Scientist: The target is a STAS/SEC14 domain-containing protein from Flavobacteriaceae.

Target sequence: MPNKIEHTVYPEYIEITMYGTILPSVEKAEALQRWSKILDLCKKENRKKVLAVSHFEGVYQIDTSFNLVENAGKLGWDHSYKLALVVEDKERFLRLMFIETAMIQYGYEMKLFDKKRAAIKWLLE

Starting binder: NEVEEFEEKIIQLEIRIEVVKAAKKELERRLEEVRKEKRDPEEAAKLERRIAFVERMIPSFEKKLKKAKKKFEEEKEKEEEKEQ

A model of the two together, with the target as the first chain:
Amino acid sequence: MPNKIEHTVYPEYIEITMYGTILPSVEKAEALQRWSKILDLCKKENRKKVLAVSHFEGVYQIDTSFNLVENAGKLGWDHSYKLALVVEDKERFLRLMFIETAMIQYGYEMKLFDKKRAAIKWLLE
Amino acid sequence: NEVEEFEEKIIQLEIRIEVVKAAKKELERRLEEVRKEKRDPEEAAKLERRIAFVERMIPSFEKKLKKAKKKFEEEKEKEEEKEQ
């Protein structure tokens, strides 16, 4: 399945749904490009509360995870954004917990969920 | 129920500690490789900064875990006394 981003704009937040497969040879570049596109959508739709639903297959290497976290600010992700990331697969959830932990350490508002309803509730608090 | 709340907090902290320790171990392994294979001071410095970042998180989480375990045992004892 080719990589794909879909979005829906709600009054208080933007919902982003993503599909794809992590390819080791390009995973850093793909991750940066995809989150740059997500941020561009957030800016276009004037939404800072983001519900991201990920259906990506595979897991990132640690270098890719750090690269994404370290470059979040350069992409334009500032501390006014609130991100709820939904991942239903348990293995991917555990691997993404490092990114969540690191983002919080950098002062960003982010939380990982395995259910969409809980993510929306937290996002709109 | 407070016993269940502290039990869940303990589980989450244990998972986060293990995730962070695994990240540290992988970074240390990569740093050793970079130092052996060739002199790349920029890559080594990057890895050293990432290790320091991860190392700062571990003691904080471990302290929170010790507190949560103490609270769990205190609440568990209170509930056991009520059942007698």

Colleague: Every structure and binding outcome here is a computational prediction, with nothing measured.

Scientist: Does the binder's R16A variant enhance binding to the target?

Colleague: No, it greatly reduces predicted binding. Arg16, in the binder's first helix, forms a salt bridge with target Glu100 and a hydrogen bond to Thr101. Alanine can make neither, keeping only the contact with target Met97. The binder shifts and its Val19 and Ala23 leave target Phe98, suggesting that arginine anchors this helix.

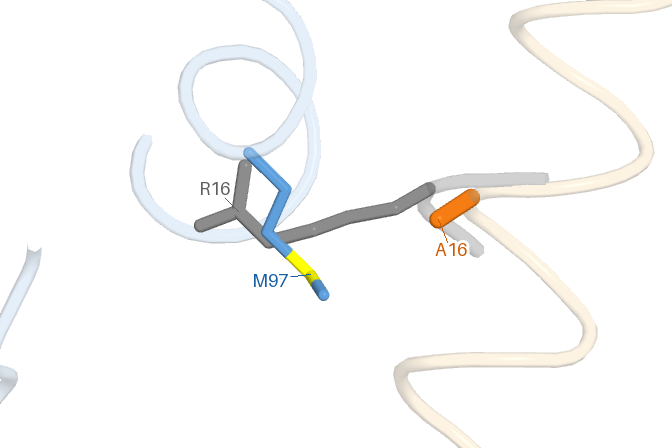
R16A near target Met97, with the old binder laid onto the new pose, the old side chain gray, the new one orange and target residues blue. Each close-up shows one of several predicted models, with close polar atoms joined by dashes; some don't hold up in repeat predictions, and the text doesn't count them.

Scientist: Would F53L be a gain or a loss?

Colleague: A predicted loss. Phe53, in the binder's second helix, lies against target Phe66, Ala102, Gln105 and Tyr106. Leucine reaches only Gln105, so hydrophobicity alone seems insufficient to replace the broad ring.

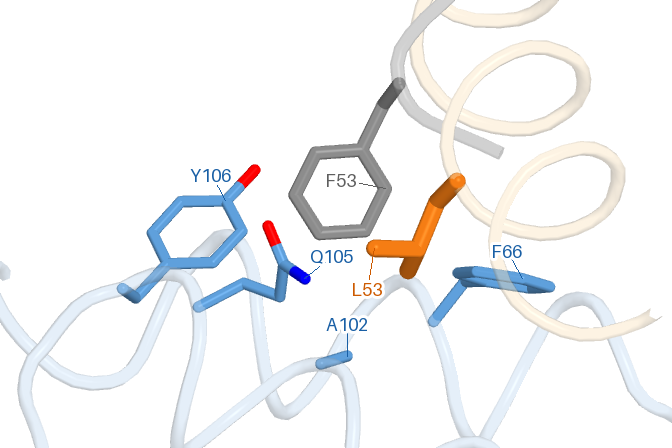
F53L with target Phe66, Ala102, Gln105 and Tyr106.

Scientist: Are K46H and R50Q together expected to increase affinity?

Colleague: Yes, an increase is expected. In the second helix, Lys46 and Arg50 both form salt bridges to target Asp63, and Arg50 another to Glu70. Their replacements both hydrogen-bond to Glu70, while Gln50 also bonds to the backbone of Asp63 and stays against target Phe66. Close polar fit may matter more here than charge, though neither mutation can be credited alone. This variant becomes the template, the design that further mutations build on.

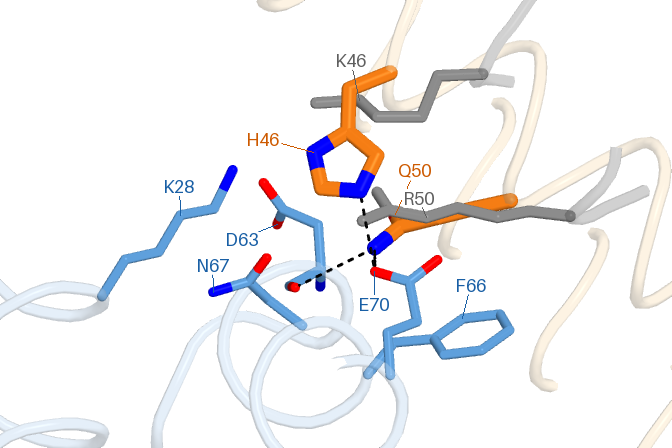
K46H and R50Q with target Asp63, Phe66, Asn67 and Glu70.

Scientist: Does F53W with V54Q bind better or worse than the template?

Colleague: Much worse; modelled binding drops. Binder Phe53 gives up its packing with target Phe66 and Tyr106, and position 54 loses target Phe98. Both new residues hydrogen-bond to target Gln105, but the pose shifts and binder Arg16 loses its bonds. Those new polar links apparently cannot make up for the disruption.

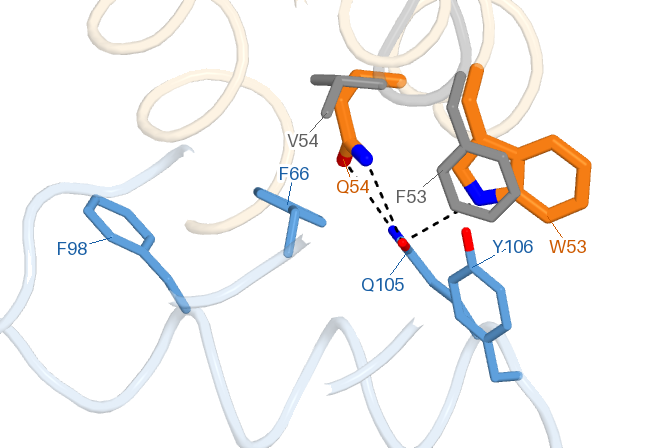
F53W and V54Q with target Phe66, Phe98, Gln105 and Tyr106.

Scientist: Does A23G with E26P improve recognition of the target?

Colleague: No, predicted recognition worsens. Binder Ala23 rests on target Phe98 and Glu26 on Ile62. In the variant's different pose, glycine has no stable contact and proline only grazes target Met97. Both residues tend to destabilize helices, so either could be responsible.

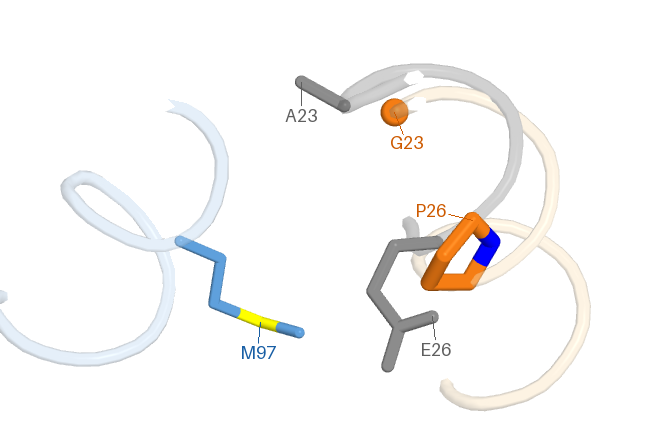
A23G and E26P near target Met97, with the old binder laid onto the new pose.

Scientist: What is your best estimate for E79T: does it strengthen, weaken or preserve binding?

Colleague: It roughly preserves it, by this estimate. Near the end of the binder's second helix, neither glutamate nor threonine holds a contact with the target. The template keeps Glu79.

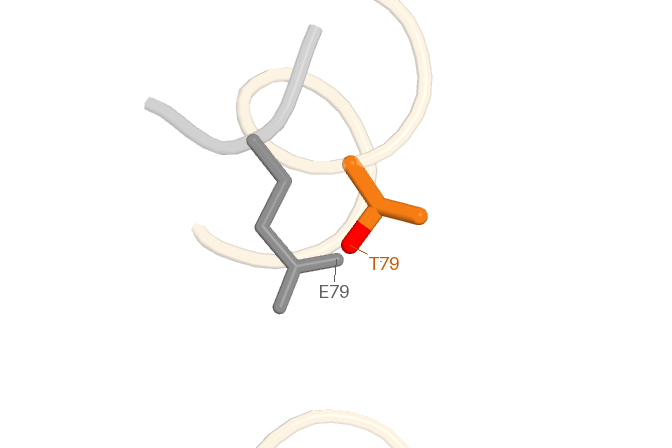
E79T, with no target residue close enough to draw.

Scientist: Does I15Q with A23S enhance binding?

Colleague: No, it sharply reduces computed binding. Binder Gln15 meets target Met97, which isoleucine only brushes, and Ser23 adds target Ile62 while keeping Phe98. Elsewhere, some packing by binder Arg16, Arg30 and His46 disappears. Placing polar groups against greasy side chains may cost more than the extra contact returns, but the two effects cannot be separated.

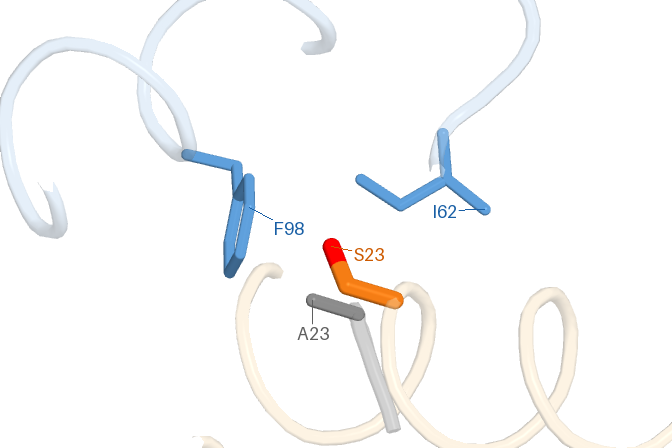
A23S with target Ile62 and Phe98.

Scientist: Would A23I with L27S be a gain or a loss?

Colleague: A large predicted loss. Binder Leu27 covers target Ile62, Asp63 and Phe66, whereas serine has no lasting contact. Ile23 touches target Thr101 as well as Phe98, but in a different pose. Lost hydrophobic cover, added bulk at 23, or both could explain it.

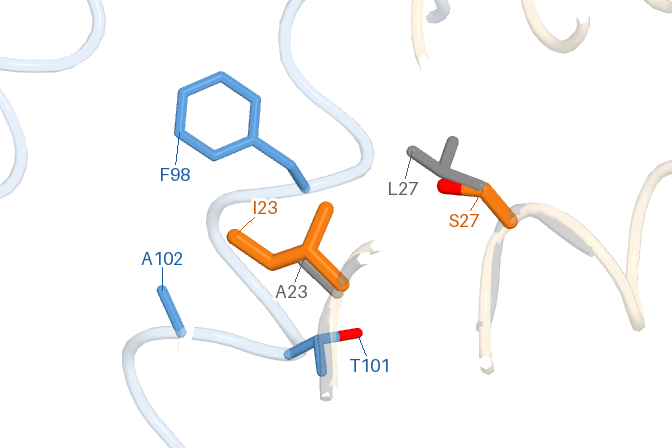
A23I and L27S near target Phe98, Thr101 and Ala102, with the old binder laid onto the new pose.

Scientist: Is the reversion Q50R expected to increase affinity?

Colleague: No, a decrease is expected. Arginine regains salt bridges to target Asp63 and Glu70 but lacks glutamine's bond to the Asp63 backbone. Binder Leu27 also loses target Asp63, and Arg30 loses Gln61. With His46 unchanged, this shows that Gln50 contributes, perhaps because its shorter side chain lets its neighbors settle.

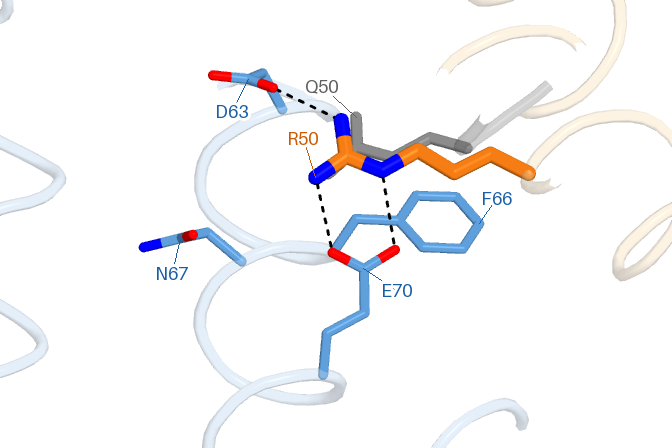
Q50R with target Asp63, Phe66, Asn67 and Glu70.

Scientist: How does L47Y with F53G compare with the template?

Colleague: Far worse; predicted binding drops. Binder Leu47 normally meets target Asp63, and Phe53 meets Phe66, Gln105 and Tyr106. The variant sits differently, with Tyr47 against target Leu94 and Gly53 hardly reaching Ile62. Losing the ring is a plausible cause, given F53L, though tyrosine may contribute.

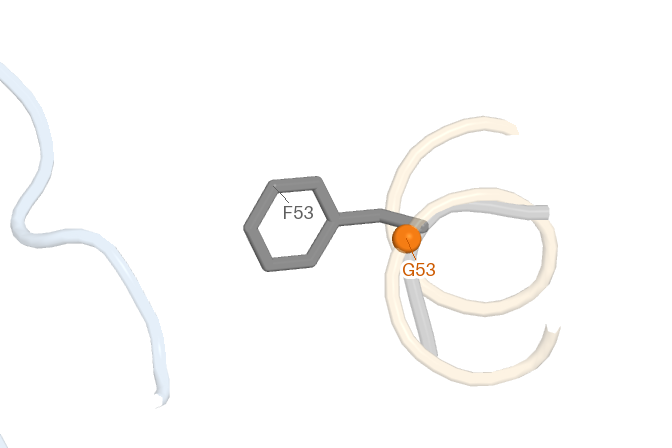
F53G, with the old binder laid onto the new pose and no target residue close enough to draw.

Scientist: Does K64R improve recognition?

Colleague: Yes, modelled recognition improves. Lys64, in the binder's second helix, has no consistent partner, but arginine hydrogen-bonds to target Gln105, probably helped by its reach and multiple donor groups. Binder Arg16 also gains packing with target Glu100 and Ile104, and Val20 with Thr101. The template now carries K46H, R50Q and K64R.

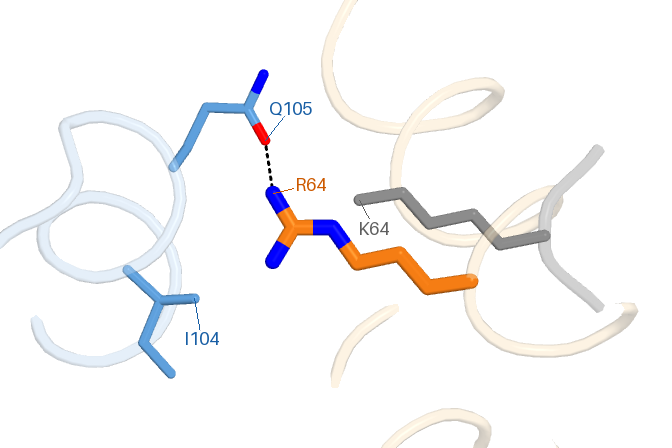
K64R with target Ile104 and Gln105.

Scientist: On this template, does Q50R strengthen, weaken or preserve binding?

Colleague: It weakens it greatly, by this estimate. Again, salt bridges to target Asp63 and Glu70 replace glutamine's hydrogen bonds. Farther away, binder Arg16 loses its packing with target Glu100, Thr101 and Ile104, suggesting that position 50 affects how both helices sit.

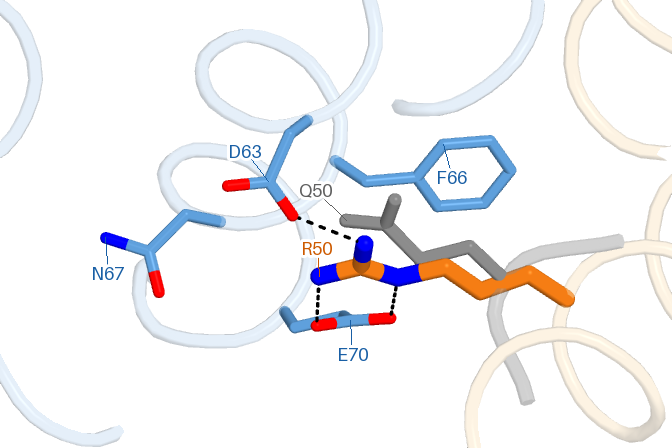
Q50R with target Asp63, Phe66, Asn67 and Glu70.

Scientist: Does reverting both positions, H46K and Q50R, enhance binding?

Colleague: No, it strongly reduces predicted binding. Binder Lys46 trades histidine's bond to target Glu70 for a salt bridge to Asp63, Arg50 bridges both acids, and Arg16 loses the same packing. Arg64 apparently cannot compensate for restoring the original pair.

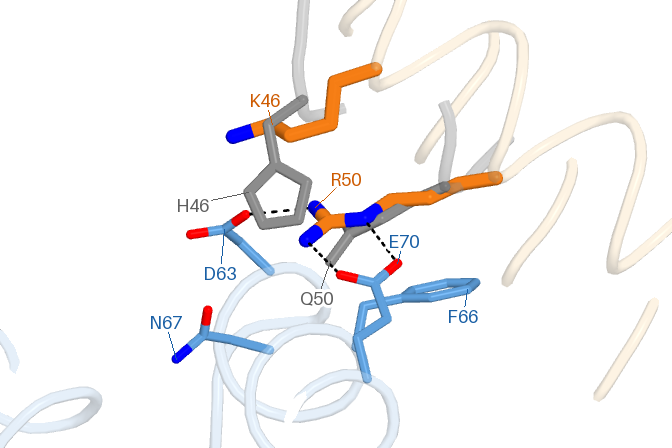
H46K and Q50R with target Asp63, Phe66, Asn67 and Glu70.

Scientist: Would E2K with H46K be a gain or a loss?

Colleague: A large computed loss. Binder position 2 has no stable target contact either way. Lys46 hydrogen-bonds to target Asn67 in place of histidine's partner, Glu70, and binder Gln50 loses its bond to the target's Asp63 backbone. That points toward position 46, though this pair alone cannot settle it.

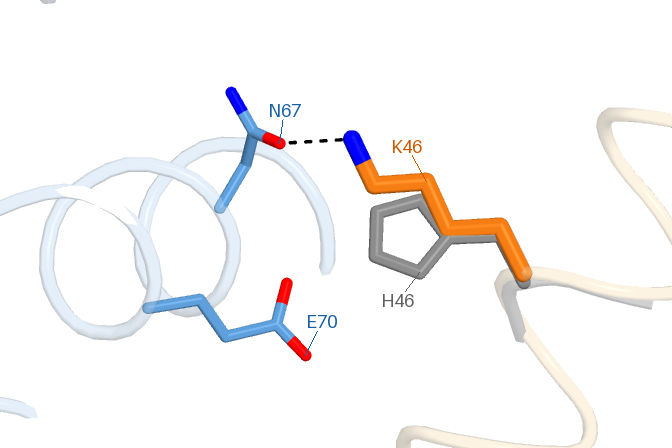
H46K with target Asn67 and Glu70.

Scientist: Is M57A expected to increase affinity?

Colleague: No, a large decrease is expected. Met57, in the binder's second helix, nestles among target Phe98, Thr101, Ala102 and Gln105. Alanine would presumably leave a hollow there, but the variant's placement is too uncertain to describe its contacts.

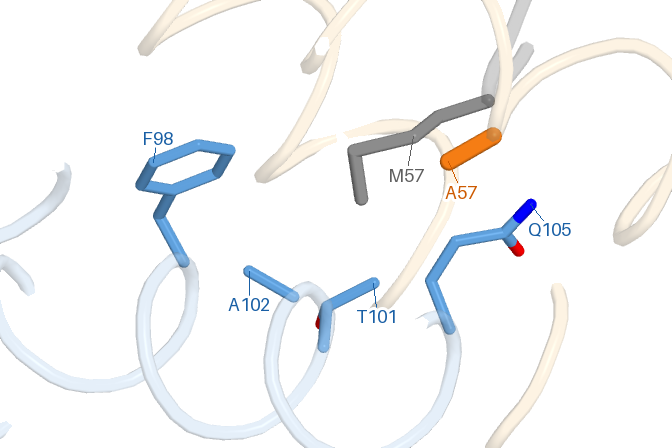
M57A laid onto the template's pose, with target Phe98, Thr101, Ala102 and Gln105.

Scientist: Does E2K alone bind better or worse than the template?

Colleague: Neither, predicted binding is about the same. At the start of the binder's first helix, neither residue engages the target, and the template keeps Glu2. This makes H46K the likely cause of the earlier pair's loss.

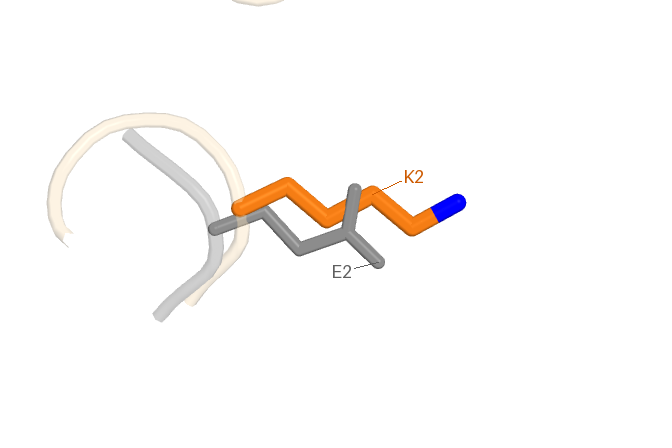
E2K, with no target residue close enough to draw.

Scientist: Which design is best overall?

Colleague: The template with K46H, R50Q and K64R, which has a confidently modelled interface and is predicted to bind far better than the start.

Final binder: NEVEEFEEKIIQLEIRIEVVKAAKKELERRLEEVRKEKRDPEEAAHLERQIAFVERMIPSFEKRLKKAKKKFEEEKEKEEEKEQ

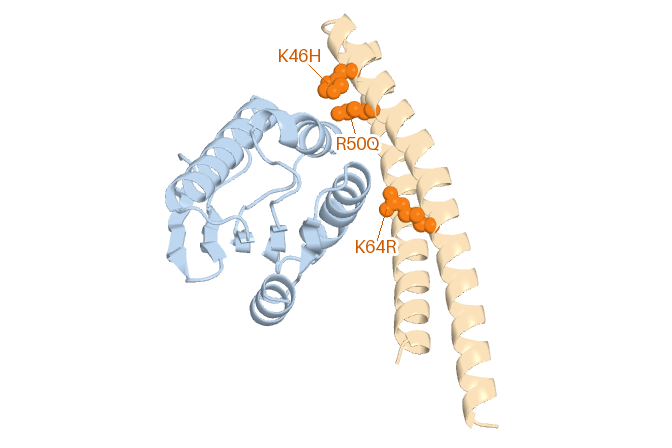
The final complex, with the target pale blue, the binder pale orange and side chains that differ from the start as orange spheres.

Scientist: What does this target want from a binder?

Colleague: The predictions favor hydrophobic cover over target Ile62, Phe66, Phe98 and Tyr106. The binder supplies it with an aromatic Phe53 and a long Met57, supported by Ala23, Leu27 and Val54, although those three are only changed in pairs of mutations.

Around that core, they favor specific polar partners: binder Arg16 for target Glu100 and Thr101, Arg64 for Gln105, His46 for Glu70, and Gln50 for Glu70 and the Asp63 backbone. Binder positions 2 and 79 tolerate the substitutions tried.

They argue against shrinking binder residues 16, 53 or 57 and, less directly, against putting polar or helix-breaking residues on the hydrophobic face. They also disfavor lysine at 46 and arginine at 50, however inviting the nearby acids look.